The target was an immunity protein 63 domain-containing protein from Myxococcaceae: MLKRDDVIHGIDLAFRDAVIPRTEEELAPPGIEAKYVIDHFFGKMRNDVESQPFPGSLYMEDFSYMTDAAVLYYLPSVLRVMLANSADFELWIHLHGFLCRIDGDYPAPVLTALSVAQRKAIADWADTLSQEWASSKWMSRFSKKAAKLARTYRSAGT

The starting design was a 64-residue minibinder: MELSPRRRKIHELADELARLVREKGLTFKEIREALADEAEEHDVDKSQVQRHALALAMRIEREE

The two are predicted to dock like this:
Amino acid sequence: MLKRDDVIHGIDLAFRDAVIPRTEEELAPPGIEAKYVIDHFFGKMRNDVESQPFPGSLYMEDFSYMTDAAVLYYLPSVLRVMLANSADFELWIHLHGFLCRIDGDYPAPVLTALSVAQRKAIADWADTLSQEWASSKWMSRFSKKAAKLARTYRSAGT
Amino acid sequence: MELSPRRRKIHELADELARLVREKGLTFKEIREALADEAEEHDVDKSQVQRHALALAMRIEREE
Repeated sequence: MLKRDDVIHGIDLAFRDAVIPRTEEELAPPGIEAKYVIDHFFGKMRNDVESQPFPGSLYMEDFSYMTDAAVLYYLPSVLRVMLANSADFELWIHLHGFLCRIDGDYPAPVLTALSVAQRKAIADWADTLSQEWASSKWMSRFSKKAAKLARTYRSAGT
Repeated sequence: MELSPRRRKIHELADELARLVREKGLTFKEIREALADEAEEHDVDKSQVQRHALALAMRIEREE
């Protein structure tokens, strides 16, 4: 059984080389949605994101409009927030939806290009949630989805 | 918090989908297909509509 501290450590290591966006365009390409992404994320370090309210239904939509580099920088924070708030079904629903874009009809290039270590970190994270939720009255409906997500991430590079 | 027009339309469709699932007893799949054409017509992500509708339905269930 995976320990939360080991899962968190694996996430931190796998994404440690990602760089904070230095300009607004490094965070979000020009477009209608860019100002909302910029208002929510620009100038925030990972710890800032993790220490503030994270409205999953709103902020996970921002990830669809971020540059690939920005996604790599902020994704670890969202994974940590989810672990710290494992009953937050709204965050899970939207985060799971984004992470499923590693394959399918409209894959997100940043997810298809993740390293072996990054895919393993996300898979271990998903398995931890799946195991925790297996006996939960409220979140058990997502336990199998999390386990499937873990299998998907482990197999994606083969 | 201010929503873009595209995101506002997503929330509108999600509210309608969640209402139809709750009131009509229809499956999520049956109503999803009916609303997918409207989502495409308005250039919004139908998968986001479905996720918002699920989140809303669960929020209501929790309050009971």

The binder's opening loop and first helix faced an acidic patch formed by the target's Glu33, Glu61 and Asp62. Its third helix lay across a more hydrophobic surface that included the target's Phe89, Ile93, Trp138 and Phe142. All structures and binding effects described here were computed, and however plausible, none was measured.

The first round changed the binder's third helix: Arg51 to Asn, Leu54 to Glu and Arg62 to Met. Arg51 had rested on target Ile93, His94 and Gly97, Leu54 on Ile93, and Arg62 on Phe89 and Trp138. Predicted binding improved, making this the current lead. The new residues kept those partners except Gly97. Methionine may have suited the two aromatic rings better than a charged arginine, though its contribution was not isolated.

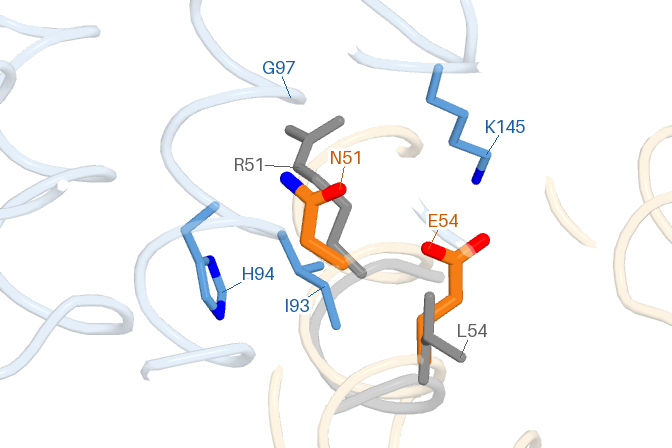
Arg51 to Asn and Leu54 to Glu near Ile93, His94, Gly97 and Lys145, with old side chains gray, new ones orange and target residues blue. The close-ups each come from a single predicted structure, whose polar contacts are dashed; a bond that most other predictions lack is treated as absent in the text.

Next came Ser47 to Pro and Gln48 to Lys, where the serine had grazed target Ile102 and the glutamine had leaned on target Glu61. For predicted binding, the pair was very harmful. No reliable complex emerged. Proline lacks a backbone amide hydrogen and may have disturbed the third helix.

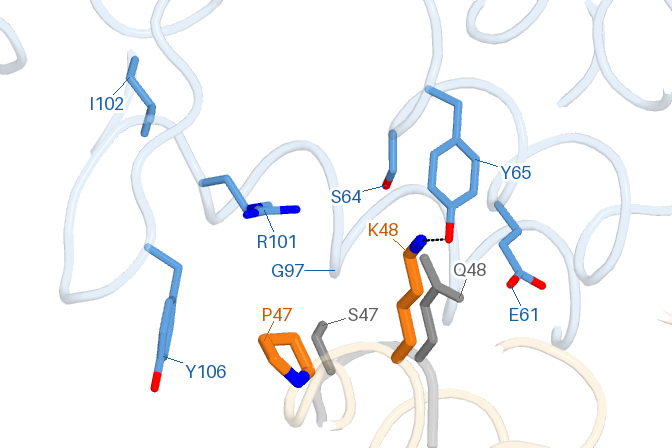
Ser47 to Pro and Gln48 to Lys near target Glu61, Tyr65 and Ile102.

Leu3 to Tyr, Lys46 to Glu and Glu61 to Thr followed. Leu3 had brushed target Tyr36 and Leu58, Lys46 had touched Ile102, and the binder's Glu61 had lain against Trp138 while forming a salt bridge with Arg141. Carrying these substitutions, the binder was predicted to bind less well than the current lead. Tyr3 settled on Leu58, but Glu46 found no stable partner and Thr61 lost the salt bridge, either of which could have been costly.

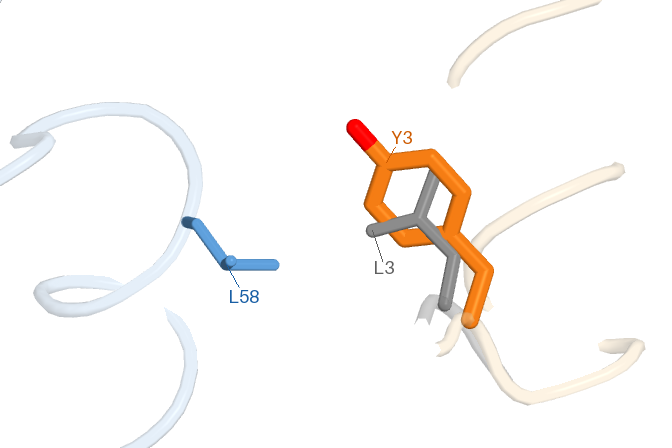
Leu3 to Tyr beside target Leu58.

The binder then received Ser4 to Asp, Arg7 to Val and Met58 to Ile. Ser4 had hydrogen-bonded to target Glu33, Arg7 had formed salt bridges with all three residues of the acidic patch, and Met58 had nestled among Phe89, Trp138, Arg141 and Phe142. The computed outcome was a steep decline. The binder's placement became uncertain, plausibly because an acid was added and a positive charge removed opposite a negative surface.

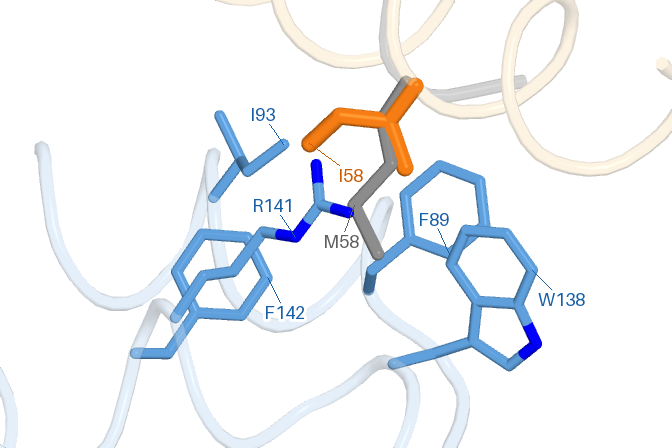
Met58 to Ile among target Phe89, Trp138, Arg141 and Phe142.

Met1 to Tyr and Arg6 to Met replaced one residue that lay on target His40 and Leu58 and another that skimmed Glu33 and Tyr65. The variant was expected to keep roughly the affinity of the current lead, which stayed in place. Tyr1 added hydrogen bonds to Asp62 and the Leu58 backbone, and Met6 packed against Glu33 and Tyr65. The extra contacts brought no evident benefit.

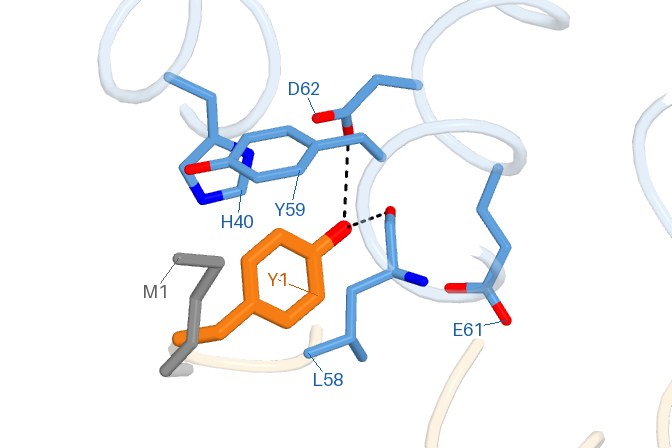
Met1 to Tyr near target His40, Leu58 and Asp62.

Another round combined Glu2 to Val, Gln48 to Val and Asn51 to Ser. The old residues had touched target Tyr36, Glu61, and Ile93 with His94, respectively. In the model, this mutant bound about as avidly as the current lead, and it was not kept. Both valines made only glancing contact and Ser51 retained just His94, suggesting that the lost packing had contributed little.

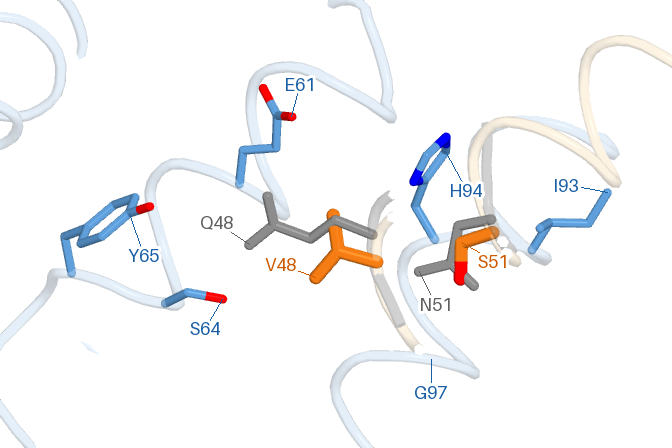
Gln48 to Val and Asn51 to Ser near target Glu61, Tyr65, Ile93 and His94.

Glu2 to Thr was then paired with Ala55 to Tyr, at positions touching target Tyr36 and Glu90, respectively. The predicted consequence was much better binding, and this became the current lead. Thr2 stayed on Tyr36, while Tyr55 spread across Phe89, Glu90 and His94 and hydrogen-bonded to Glu90. The ring probably filled space that alanine had left empty. Elsewhere, the binder's Gln48 gained a hydrogen bond to target Tyr65.

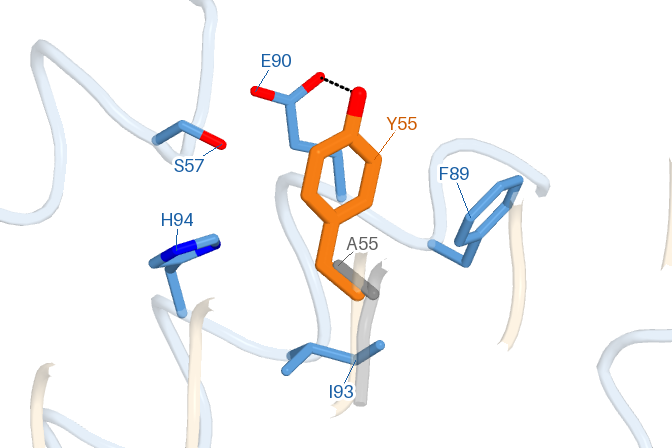
Ala55 to Tyr near target Phe89, Glu90 and His94.

Arg7 to Met and Glu61 to Leu came next. Arg7 had engaged the acidic patch, Tyr65 and the Leu58 backbone of the target, and the binder's Glu61 had paired with Arg141. The substitutions were predicted to be highly detrimental to binding. No dependable arrangement was found, perhaps because neither nonpolar replacement could form salt bridges.

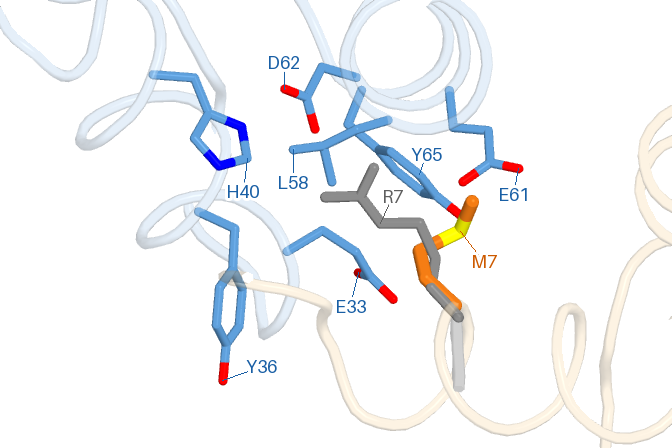
Arg7 to Met facing target Glu33, Glu61 and Asp62.

Arg7 to Tyr, Tyr55 to Phe and Met58 to Phe altered the residues that met the target's acidic patch, Glu90 and the Phe89 and Trp138 rings, respectively. With these, the binder was severely impaired in computed binding. It could not be positioned with confidence. The loss of a charge, the loss of a hydroxyl and crowding at position 58 were all possible causes.

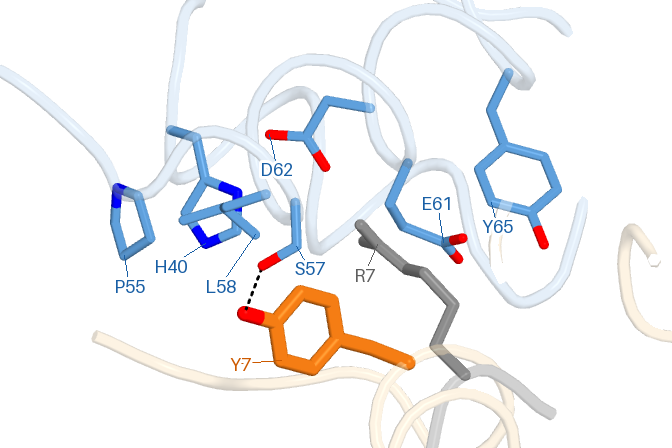
Arg7 to Tyr near target Leu58, Glu61, Asp62 and Tyr65.

The following round made Arg7 to Met, Ser47 to Leu and Glu54 to Asp. Arg7 had held the acidic patch, Ser47 had lightly touched target Ile102, and Glu54 had rested on Ile93. The outcome was a large drop in predicted binding. Leu47 reached Tyr106 and Asp54 scarcely met Ile93. Met7 merely leaned on target Glu61, and neighboring hydrogen bonds from the binder's Ser4 and His11 disappeared, suggesting that the arginine had helped organize this region.

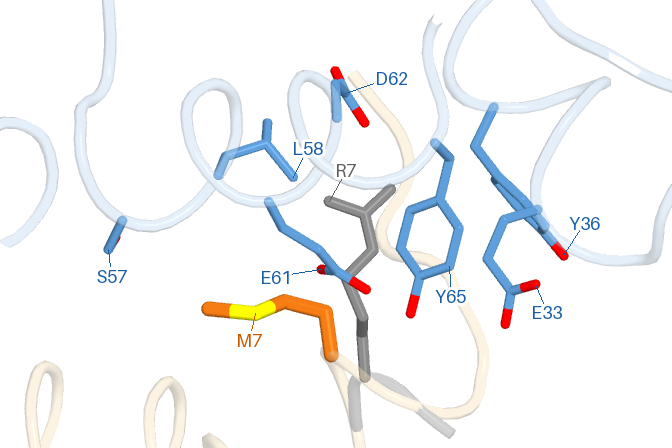
Arg7 to Met near target Glu33, Leu58, Glu61 and Asp62.

Ser47 to Lys, Met58 to Gln and Glu61 to Arg replaced residues that had, in turn, grazed target Ile102, sat in the aromatic cluster and paired with Arg141. This variant was predicted to lose much of its affinity. No trustworthy structure resulted. Glutamine brought a polar amide to a hydrophobic spot, and Arg61 would likely have repelled target Arg141.

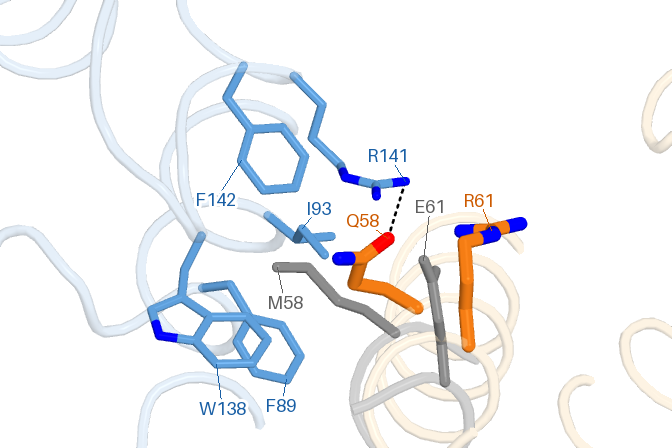
Met58 to Gln and Glu61 to Arg near target Phe89, Trp138, Arg141 and Phe142.

Arg7 to Ile was tried with Lys46 to Pro and Arg59 to Leu. Besides Arg7's hold on the acidic patch, Lys46 had touched target Ile102 and formed a salt bridge with Asp103, and Arg59 had lain on Phe89. The mutant was expected to bind far less avidly than the current lead. Leu59 kept Phe89, but Ile7 retained only packing against target Glu61, and Pro46 touched Tyr106 instead. Lost charge pairing was again a likely cause.

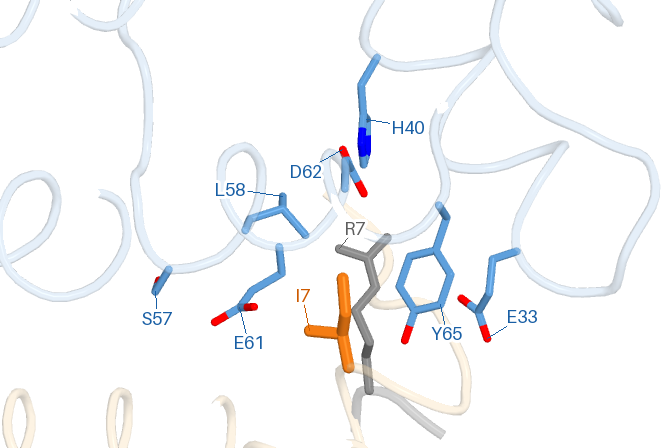
Arg7 to Ile near target Glu33, Glu61, Asp62 and Tyr65.

Leu3 to Arg and Gln48 to Met followed. Leu3 had been in faint contact with target Tyr36 and Leu58, and Gln48 had hydrogen-bonded to Tyr65. Here predicted binding worsened greatly. Arg3 engaged target Ser57, Leu58 and Glu61, but Met48 could not keep the Tyr65 bond, and the binder's Arg7 lost its bond to the Leu58 backbone. Those losses may have outweighed the gains.

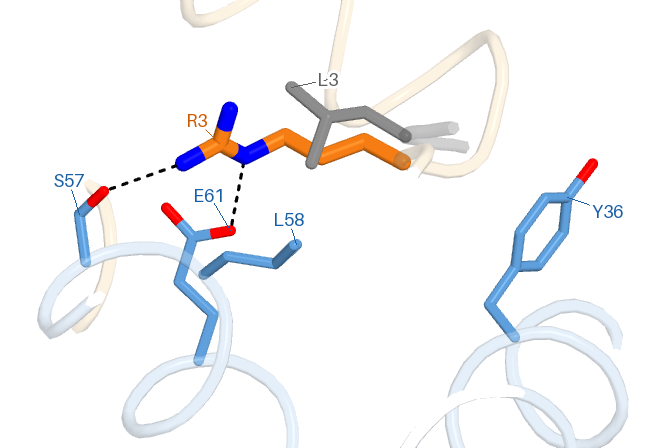
Leu3 to Arg near target Ser57, Leu58 and Glu61.

Then came Lys46 to Phe, His52 to Tyr and Glu61 to Asp, at positions that had bonded to target Asp103, Ser57 and Arg141, respectively. For modelled binding, the combination was very damaging. Phe46 moved to Tyr106, Tyr52 touched Ser57 without a hydrogen bond, and Asp61 kept the salt bridge but left Trp138. The binder's Tyr55 also lost its bond to Glu90, so the damage was probably spread over several sites.

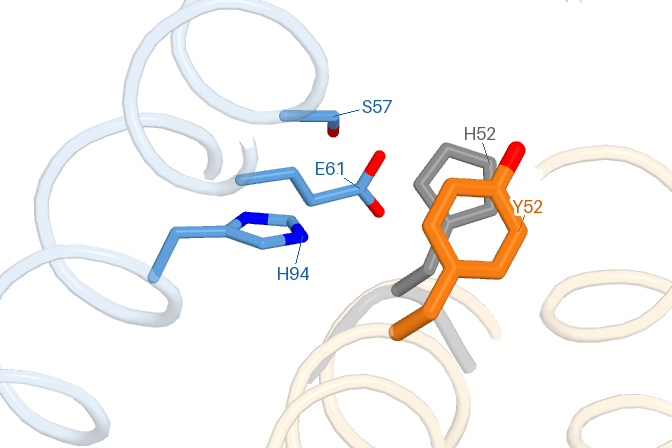
His52 to Tyr near target Ser57, Glu61 and His94.

Ser4 to Gly, Arg32 to His and Glu54 to Met were made together. Ser4 had bonded to target Glu33 and touched Tyr36, Arg32 in the second helix had just reached Asp103, and Glu54 had lain on Ile93. So altered, the binder fell far below the current lead in predicted binding. Gly4 and Met54 made only faint contacts, and His32 made no lasting ones. Losing the serine hydroxyl and loosening the loop may have contributed.

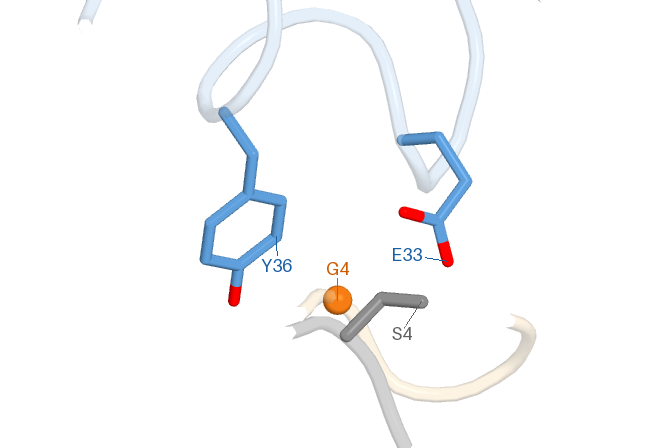
Ser4 to Gly beside target Glu33 and Tyr36.

The binder next took Leu3 to Arg, Asp15 to Glu and Lys46 to Arg. Leu3 had skimmed target Tyr36 and Leu58, Asp15 had had no regular partner, and Lys46 had met Ile102 and Asp103. The computed outcome was an improvement, giving a new current lead. Arg3 hydrogen-bonded to the side chain and backbone of Ser57 and lay on Leu58. Glu15 stayed clear of the target, and Arg46 kept only Ile102. Arg3 was thus a plausible contributor, and its earlier poor showing may have reflected the accompanying Met48.

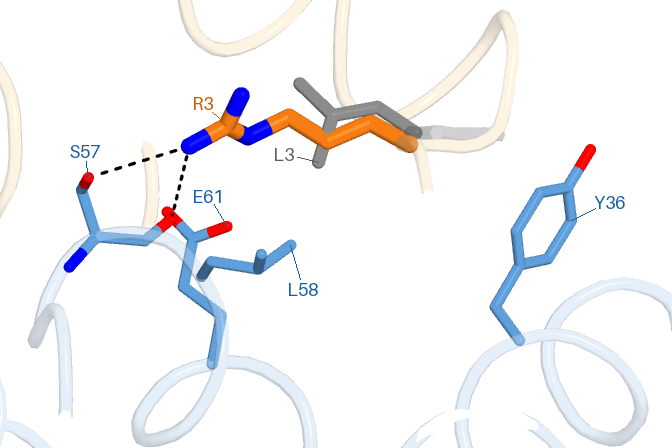
Leu3 to Arg near target Tyr36, Ser57 and Leu58.

His11 to Arg, Gln48 to Met and Met58 to Ala removed residues that had bonded to target Glu61, bonded to Tyr65 and filled the aromatic cluster, respectively. The variant was predicted to suffer a large loss of affinity. Arg11 formed a salt bridge with target Glu61, but Met48 offered only packing and Ala58 reached only Phe89. Alanine probably left a gap beside Trp138 and Phe142.

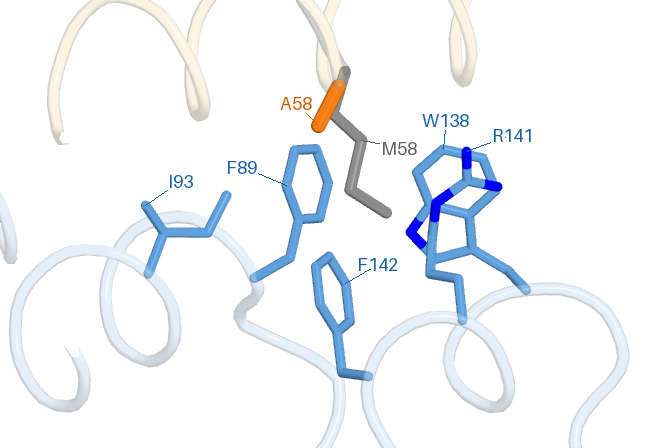
Met58 to Ala among target Phe89, Trp138, Arg141 and Phe142.

Ser47 to Ala and Tyr55 to Ala replaced a marginal contact with target Ile102 and a broad one with Phe89, Glu90 and His94. The mutant was expected to bind much less avidly than the current lead. Ala47 packed against Ile102, while Ala55 kept only Glu90, without a hydrogen bond. This supported the inference that tyrosine had driven the earlier gain.

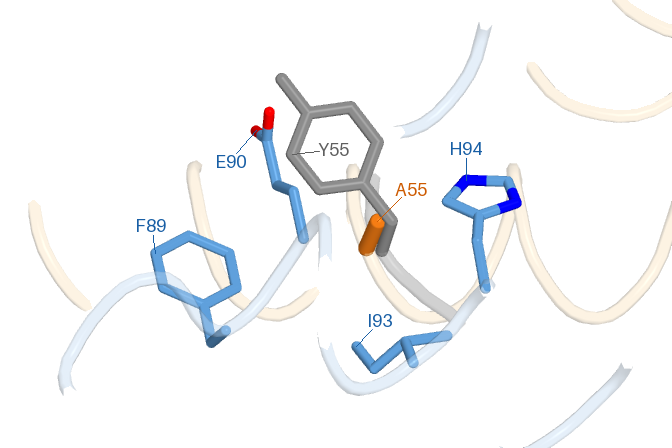
Tyr55 to Ala near target Phe89, Glu90 and His94.

Arg32 to Val, Gln48 to Met and Tyr55 to Val changed residues that had brushed target Asp103, bonded to Tyr65 and bonded to Glu90, respectively. Predicted binding deteriorated sharply. Val32 had no consistent partner, Met48 again lacked the hydrogen bond, and Val55 touched Glu90 and Ile93 but missed Phe89 and His94. A short, branched side chain apparently could not stand in for the ring.

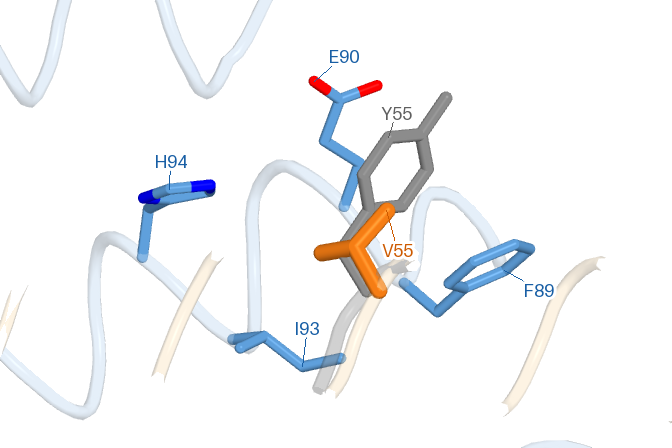
Tyr55 to Val near target Phe89, Glu90, Ile93 and His94.

The best design overall carried Glu2 to Thr, Leu3 to Arg, Asp15 to Glu, Lys46 to Arg, Arg51 to Asn, Leu54 to Glu, Ala55 to Tyr and Arg62 to Met. It had a confidently modelled interface and was predicted to bind far better than the starting design.

Its sequence was: MTRSPRRRKIHELAEELARLVREKGLTFKEIREALADEAEEHDVDRSQVQNHAEYLAMRIEMEE

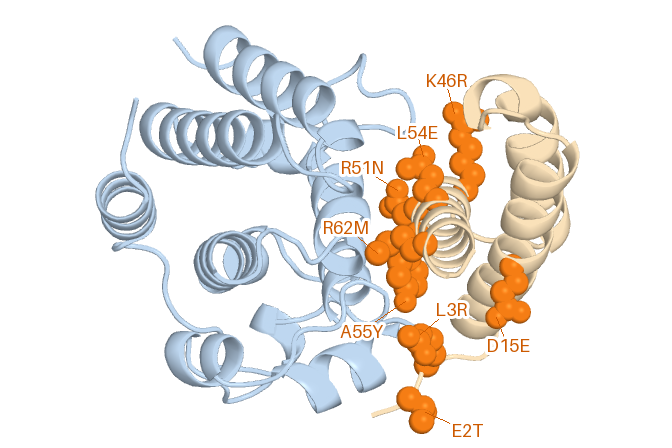
The whole final complex, with the target pale blue, the binder pale orange and side chains that differ from the start as orange spheres.

Because substitutions always came in groups, preferences at single positions remained inferences. Facing the target's acidic patch and neighboring loop, the predictions favored positive charge and hydrogen bonding from the binder: arginine at 7, serine at 4 and, less certainly, arginine at 3. Once Tyr55 was present, they also favored glutamine at 48 for its bond to target Tyr65.

On the target's aromatic surface, they favored tyrosine at binder position 55, offering both a ring and a hydroxyl, and flexible methionine at 58 and perhaps 62. Glutamate at 61 was long enough to meet both Trp138 and Arg141, and a basic residue was preferred at 46. The predictions argued against removing the charge at 7, shrinking the side chain at 55, replacing Met58, putting methionine at 48, and shortening, neutralizing or reversing the acid at 61.